# Antibody variants against the CTCK domain of Slit homolog 1

The binder covered a lysine- and arginine-rich surface of β-strands, together with an adjoining loop, on the CTCK domain of *Caenorhabditis elegans* Slit homolog 1. It was an antibody Fv, with its heavy chain (HC) and light chain (LC) each numbered sequentially. Every structure and effect described here came from prediction rather than measurement.

Target sequence: CDKQKFRRHHIENECRSVDRIKIAECNGYCGGEQNCCTAVKKKQRKVKMICKNGTTKISTVHIIRQCQCEPTKSV

Starting design: VH: EVQLVQSGAEVKKPGSSVKVSCKASGYIDDRLHIHWVRQAPGQGLEWIGEIIARLDKANYNQKFKDRATLTVDKSTSTAYMELSSLRSEDTAVYYCARHEYEDDFFIGMLIWGQGTLVTVSS VL: DIQMTQSPSSVSASVGDRVTITCKASQGVGDLLAWYQQKPGKSPKLLIYAGGNLVSGVPSRFSDSGSGTDFTLTISSLQPEDFATYFCQQILITPLTFGGGTKVEIK

Here is the predicted structure of the unmutated complex.
Amino acid sequence: CDKQKFRRHHIENECRSVDRIKIAECNGYCGGEQNCCTAVKKKQRKVKMICKNGTTKISTVHIIRQCQCEPTKSV
Amino acid sequence: EVQLVQSGAEVKKPGSSVKVSCKASGYIDDRLHIHWVRQAPGQGLEWIGEIIARLDKANYNQKFKDRATLTVDKSTSTAYMELSSLRSEDTAVYYCARHEYEDDFFIGMLIWGQGTLVTVSS
Amino acid sequence: DIQMTQSPSSVSASVGDRVTITCKASQGVGDLLAWYQQKPGKSPKLLIYAGGNLVSGVPSRFSDSGSGTDFTLTISSLQPEDFATYFCQQILITPLTFGGGTKVEIK
């Protein structure tokens, strides 16, 4: 279970971030179906967005700081 | 270390146009992002628009959309604001301000030019 | 457009006084509000940016509070160099509108 890092545009509704931002996703095997690789720590960042209607706005993006194997929530 | 130096004061007649320059000095990269703000004598601040050089994209306050044009010359790191069909109520100090980032994230309008007085009179 | 209403329009105060300036947004802006100081003949100076963050070099006597629609700038002990006009600005969405300003004057 690892934190995979990317640089990509954040997409939100009809807006995307002006720049590619460093983001992370949790990925990897947790030893069984009873556990999932999940985000356990996040950090907020404010990001300038440009929208299709020509306006810009600020969005708050939650950046994953730590991934960990956690018990899977039963469905 | 980063400075914005604006062109000098101008006196214009109604119906004409003015083009104000804003040169960024010091550290220069492709993140040049300039806001334009004006202040009529004795009045508050009014946001005109912004230009994001790397996207070649300007966004305008709708009040100015039909008369204002924002451009950037990347080779000289100079932003321009042109305002056409000038009226007496366009008499103001015009400021440019650079949008500042921390990493890839927002701080705001930290660095301001010294202002350019534009006077519109007969 | 989000209108920003600032009050009072002016304040007469003495050195050492606590000064409070309010700013109200016509729509919620979260914590996306900035405060500026402007002295006569000078460009605006950013004091506080989104989330109540004090710009480096700005004295700690400046602070803000609030979120959503109602915001307050406080100068805890007014100094001679603080006599100026103060503006709020919403930075959530363009056009990035300013409040009308508050002039802080010597009593």

In the starting model, HC F106 paired its backbone with target K46, while LC L92 and T94 did likewise with target I58 and T56. Salt bridges joined HC E50 to target K48, HC R54 to target D19, HC D104 to target R7, and LC D31 to target K46. Each variant was made from, and compared with, the running best, initially the starting design.

## CDR-H2 and CDR-L3 along the T56–I58 strand of the target

HC N59→T was predicted to leave binding essentially unchanged and was not kept. The asparagine had grazed target G54 and T56, and the threonine settled against T56. Elsewhere, HC H33 lost its packing with target K48, and HC F105 with target R45 and V47, which may have offset any gain.

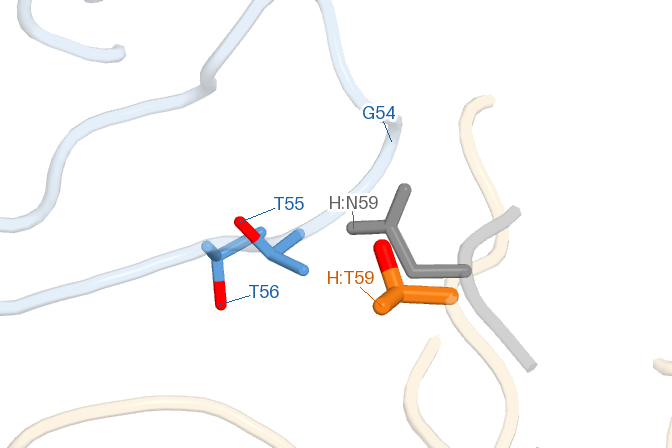
HC N59→T beside target G54, T55 and T56, with the old side chain gray, the new one orange and the target residues blue. Each close-up shows one of several predicted models, with close polar atoms joined by dashes; the text follows the consensus of the predictions, so the two can differ.

LC I91→R was predicted to weaken binding, so the isoleucine stayed. It had made only marginal contact with target I58, and the arginine variant could not be placed reliably. An added positive charge may have been unwelcome near so basic a surface.

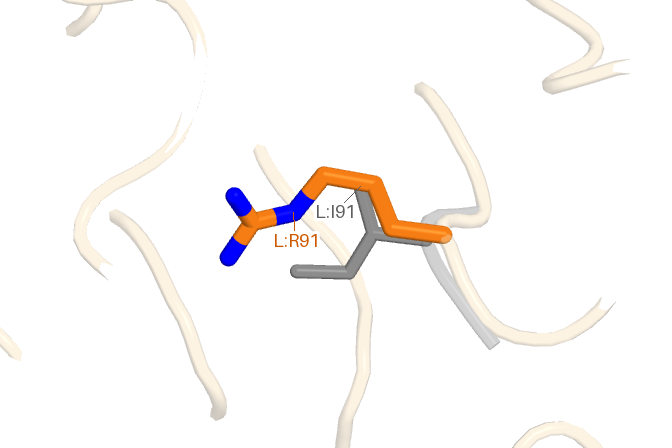
LC I91→R, with the variant laid onto the earlier design's pose and no target residue near enough to draw.

## CDR-H3 and the light chain around target K46

For HC F105→S, the predicted effect was positive, and the variant became the running best. The phenylalanine had rested against target I21, R45 and V47. Serine kept the R45 contact and hydrogen-bonded to the backbone of target K46. HC D103 also gained a salt bridge with target K43 and a backbone hydrogen bond to R45, and HC R54 bonded to the backbone of target V18. The small polar side chain probably let the loop fit the strand better.

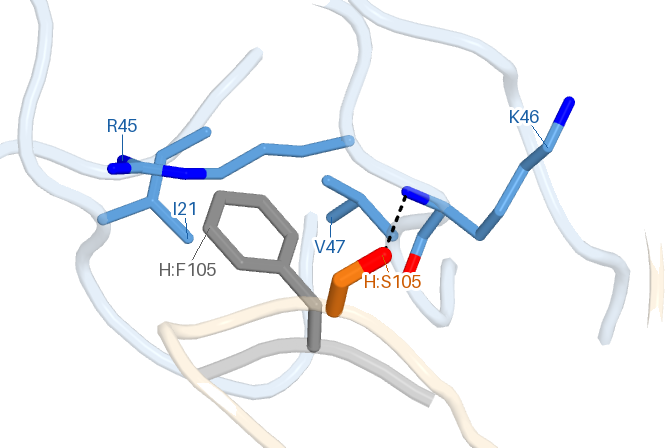
HC F105→S with target I21, R45, K46 and V47.

Together, HC F106→Y and LC I91→Q were predicted to boost binding, and both were carried forward. Tyrosine preserved the backbone bond to target K46 and the packing against K46 and I58, while glutamine, like isoleucine, only brushed I58. HC D104 lost its contacts with target I21 and the K22 backbone. These contacts did not explain the gain, and neither mutation could be credited alone.

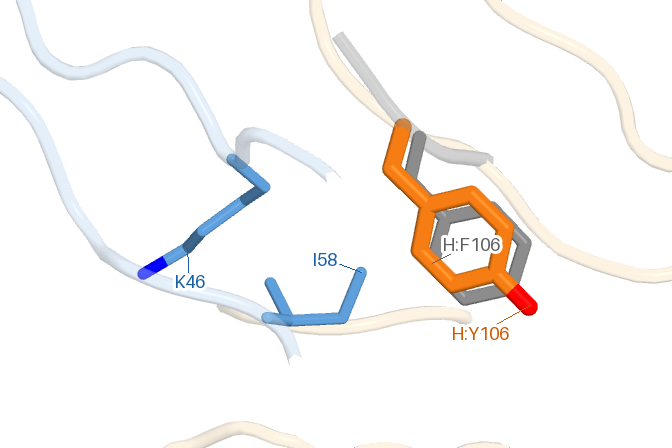
HC F106→Y with target K46 and I58.

The pair HC S105→D and HC Y106→F was predicted to diminish binding and was set aside. Both positions kept their contacts, but their neighbours rearranged. HC D103 lost its bonds to target K43 and R45, while HC D104 picked up target I21, the K22 backbone and a salt bridge with R45. Another acid in this already acidic loop may have disturbed its pairing, although removal of the tyrosine hydroxyl could also have contributed.

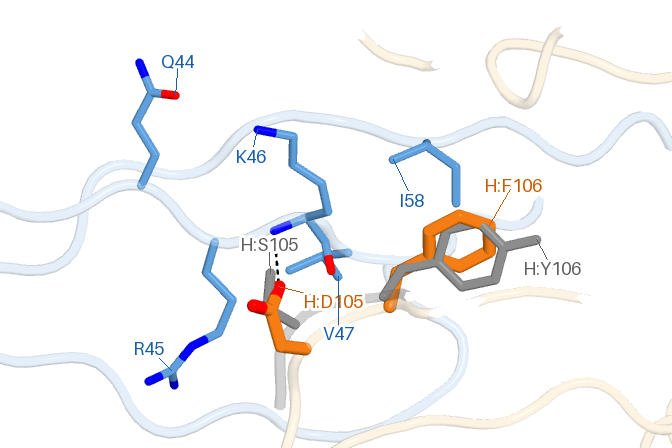
HC S105→D and Y106→F with target Q44, R45, K46, V47 and I58.

LC D31→W was predicted to be very harmful, and the aspartate was retained. It had formed a salt bridge with target K46, whereas the tryptophan variant had no dependable placement. Replacing the lysine's charge partner with a bulky neutral ring plausibly cost both attraction and fit.

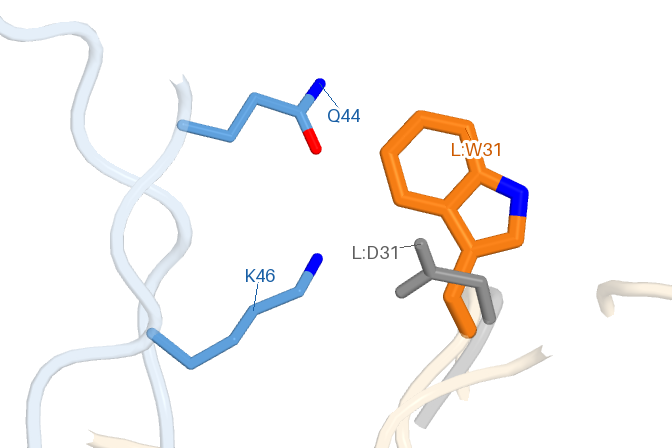
LC D31→W, laid onto the earlier design's pose, with target Q44 and K46.

## Heavy-chain contacts at target K43, K48 and D19

Combining HC H33→Y with HC D103→N had a neutral predicted effect, and neither was kept. Tyrosine lay against target K48 as histidine had. Asparagine retained the backbone hydrogen bond to target R45 but gave up the salt bridges with K43 and R45. Contacts from HC R31 to target D19 and from LC A50 to target K46 also disappeared. Those salt bridges seemed dispensable, unless the tyrosine compensated for them.

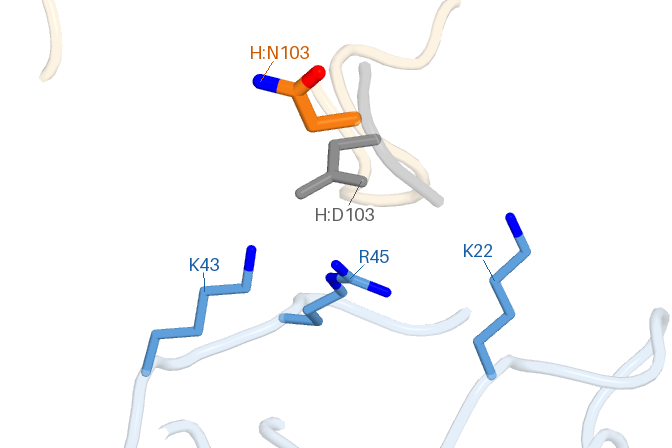
HC D103→N with target K22, K43 and R45.

HC H99→Y was predicted to be harmless but offered no advantage, so the running best stood. Both rings leaned on target K48, suggesting that a larger aromatic surface added little beside this lysine.

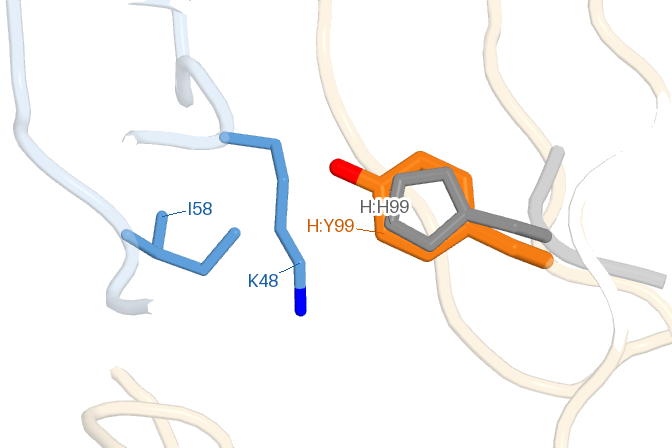
HC H99→Y with target K48 and I58.

Predicted binding hardly moved with HC Y101→D, which was not adopted. The tyrosine had been at the edge of contact with target D19 and K48, and the aspartate sat near the like charge of D19. HC H33 lost its packing with target K48, while HC D104 regained target I21 and the K22 backbone, perhaps balancing any repulsion.

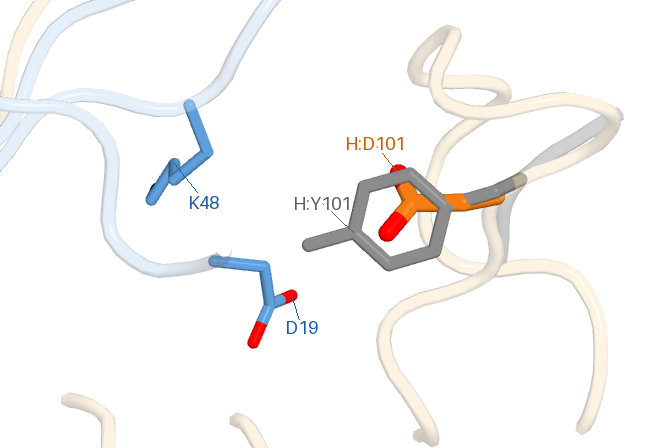
HC Y101→D with target D19 and K48.

## The CDR-L3 and CDR-H2 flanks

The predicted effect of LC L92→V was negative, and leucine remained. Either residue made the backbone hydrogen bond with target I58, but the variant lost the contact between LC A50 and target K46. The shorter, β-branched valine may have shifted how the light chain sat, though the contact at position 92 itself gave no explanation.

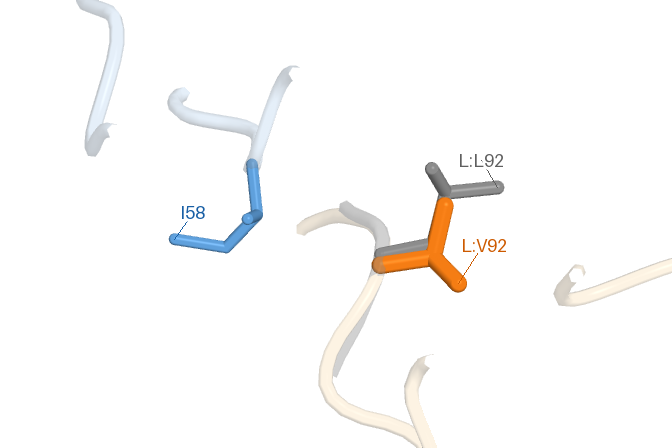
LC L92→V with target I58.

HC R54→S was predicted neither to strengthen nor to weaken binding and was not retained. Arginine had formed a salt bridge with target D19 and a hydrogen bond to the V18 backbone, whereas serine scarcely reached either. HC L55 came to rest on target V18 and I50, possibly making up the difference, while HC K57 left I50 and LC A50 left target K46.

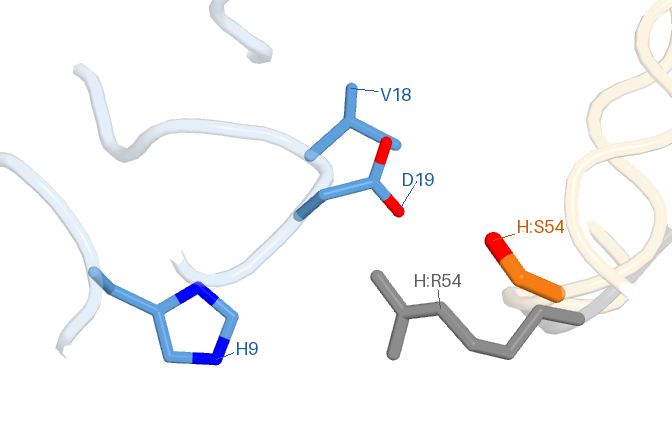
HC R54→S with target H9, V18 and D19.

## CDR-H3 and CDR-H1 over target K46, K48 and D19

HC S105→N with HC Y106→R was predicted to weaken binding greatly, and both were discarded. Serine and tyrosine had bonded to the backbone of target K46 and between them covered R45, K46 and I58. The variant's position on the target was uncertain. An arginine beside K46 would probably be repelled, but its effect could not be separated from that of the asparagine.

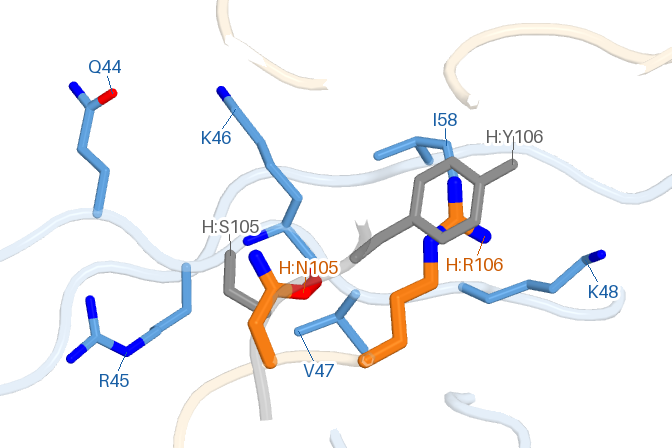
HC S105→N and Y106→R with target Q44 through K48 and I58.

A strongly negative effect was predicted for HC R31→S with HC Y106→G, leaving the running best unchanged. The mutations removed the arginine that paired with target D19 and the ring that lay across target K46 and I58, and no trustworthy arrangement emerged. Glycine may have left a gap and loosened the loop, although neither mutation was tried alone.

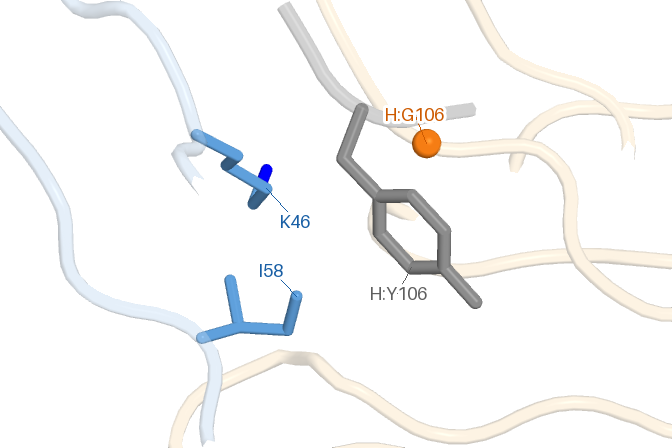
HC Y106→G with target K46 and I58.

HC H99→E was predicted to strengthen binding and gave the new running best. Glutamate kept the histidine's packing against target K48 and added a salt bridge to it. HC Y101 also closed onto K48, while HC D103 lost its salt bridge with target R45. Since tyrosine at position 99 had made no difference, the complementary charge was the likely benefit.

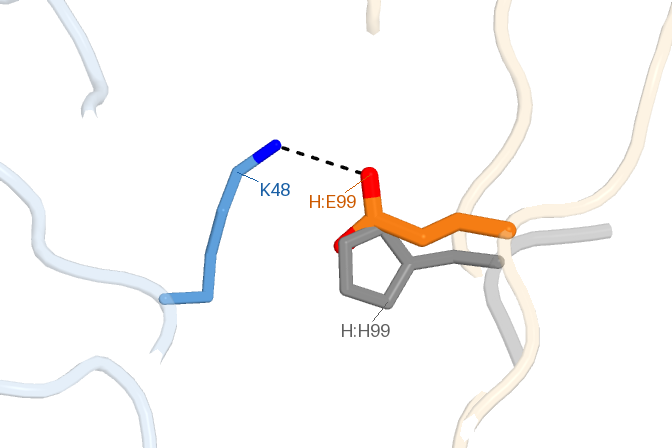
HC H99→E with target K48.

For HC H33→E, the predicted effect was negligible, and histidine was kept. Packing against target K48 gave way to a salt bridge, but the glutamate also lay close to the acidic target D19. HC L55 gained contact with target V18, and HC D103 lost its bridge to target K43. With HC E50 and E99 already engaging K48, a further acid may have offered too little to outweigh the repulsion.

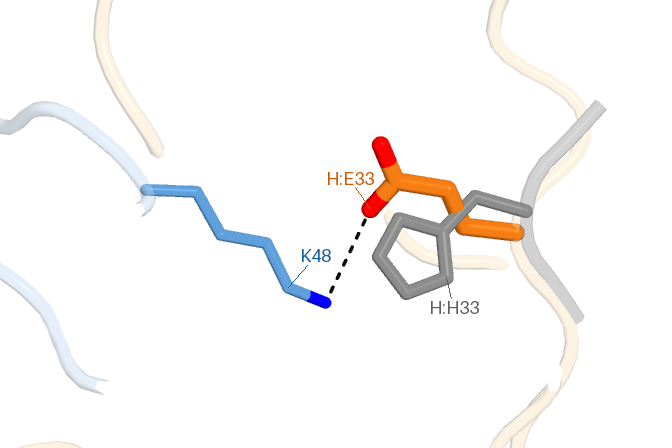
HC H33→E with target K48.

## Contacts at target T56 and D19

LC T94→A was predicted to be harmless, though it did not replace the running best. Alanine kept the backbone pairing with target T56 but lacked the threonine's packing and additional hydrogen bond. Meanwhile, HC N59 bonded to T56 and HC D103 recovered its salt bridge with target R45. The main chain appeared to matter more here than the side chain.

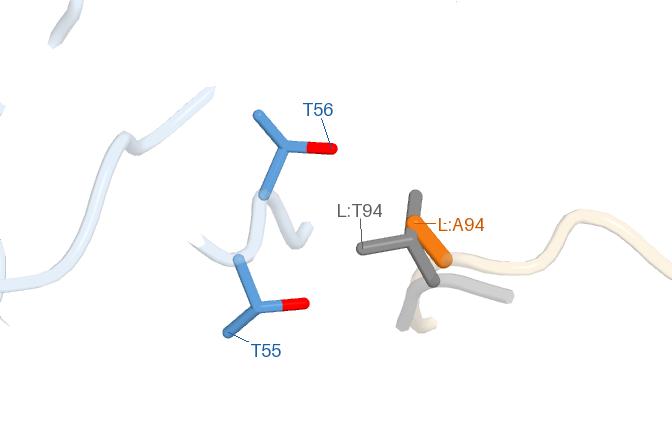
LC T94→A with target T55 and T56.

HC R31→K left predicted binding about the same and was not carried forward. Arginine had paired with target D19, whereas lysine made no lasting contact. This tolerance suggested, without proving, that the large predicted loss with HC R31→S and Y106→G arose mainly at position 106.

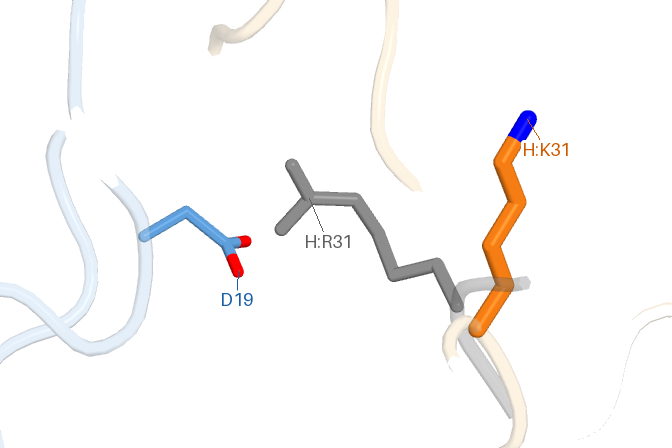
HC R31→K with target D19.

## The interface as a whole

The overall best design carried HC H99→E, F105→S and Y at position 106 in place of F, together with LC I91→Q. It was predicted to bind far better than the start, with moderate confidence in the modelled interface.

Final design: VH: EVQLVQSGAEVKKPGSSVKVSCKASGYIDDRLHIHWVRQAPGQGLEWIGEIIARLDKANYNQKFKDRATLTVDKSTSTAYMELSSLRSEDTAVYYCAREEYEDDSYIGMLIWGQGTLVTVSS VL: DIQMTQSPSSVSASVGDRVTITCKASQGVGDLLAWYQQKPGKSPKLLIYAGGNLVSGVPSRFSDSGSGTDFTLTISSLQPEDFATYFCQQQLITPLTFGGGTKVEIK

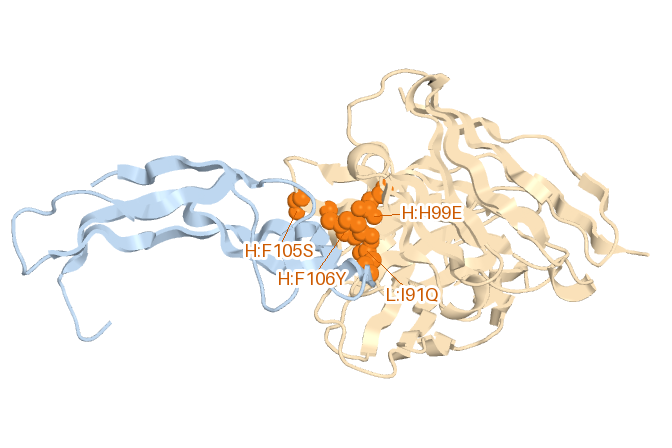
The whole final complex, with the target pale blue, the binder pale orange and side chains that differ from the start as orange spheres.

The predictions favored acidic partners for the target's central lysines: LC D31 for K46, and HC E50 and E99 for K48. They also favored a small, neutral hydrogen-bonding serine at HC 105 and an aromatic ring at HC 106 across target K46 and I58, best as tyrosine accompanied by LC Q91. Backbone pairing held LC 92 and 94 against the target strand, with leucine preferred to valine at 92. Salt bridges to target D19 and K43 appeared more negotiable.

The predictions argued against tryptophan at LC 31, arginine at LC 91, and the combinations that removed the ring at HC 106 or placed aspartate at HC 105. Added negative charge was predicted to help only at HC 99, where it met a lysine directly, and brought no gain at HC 33 or 101, where it lay near target D19.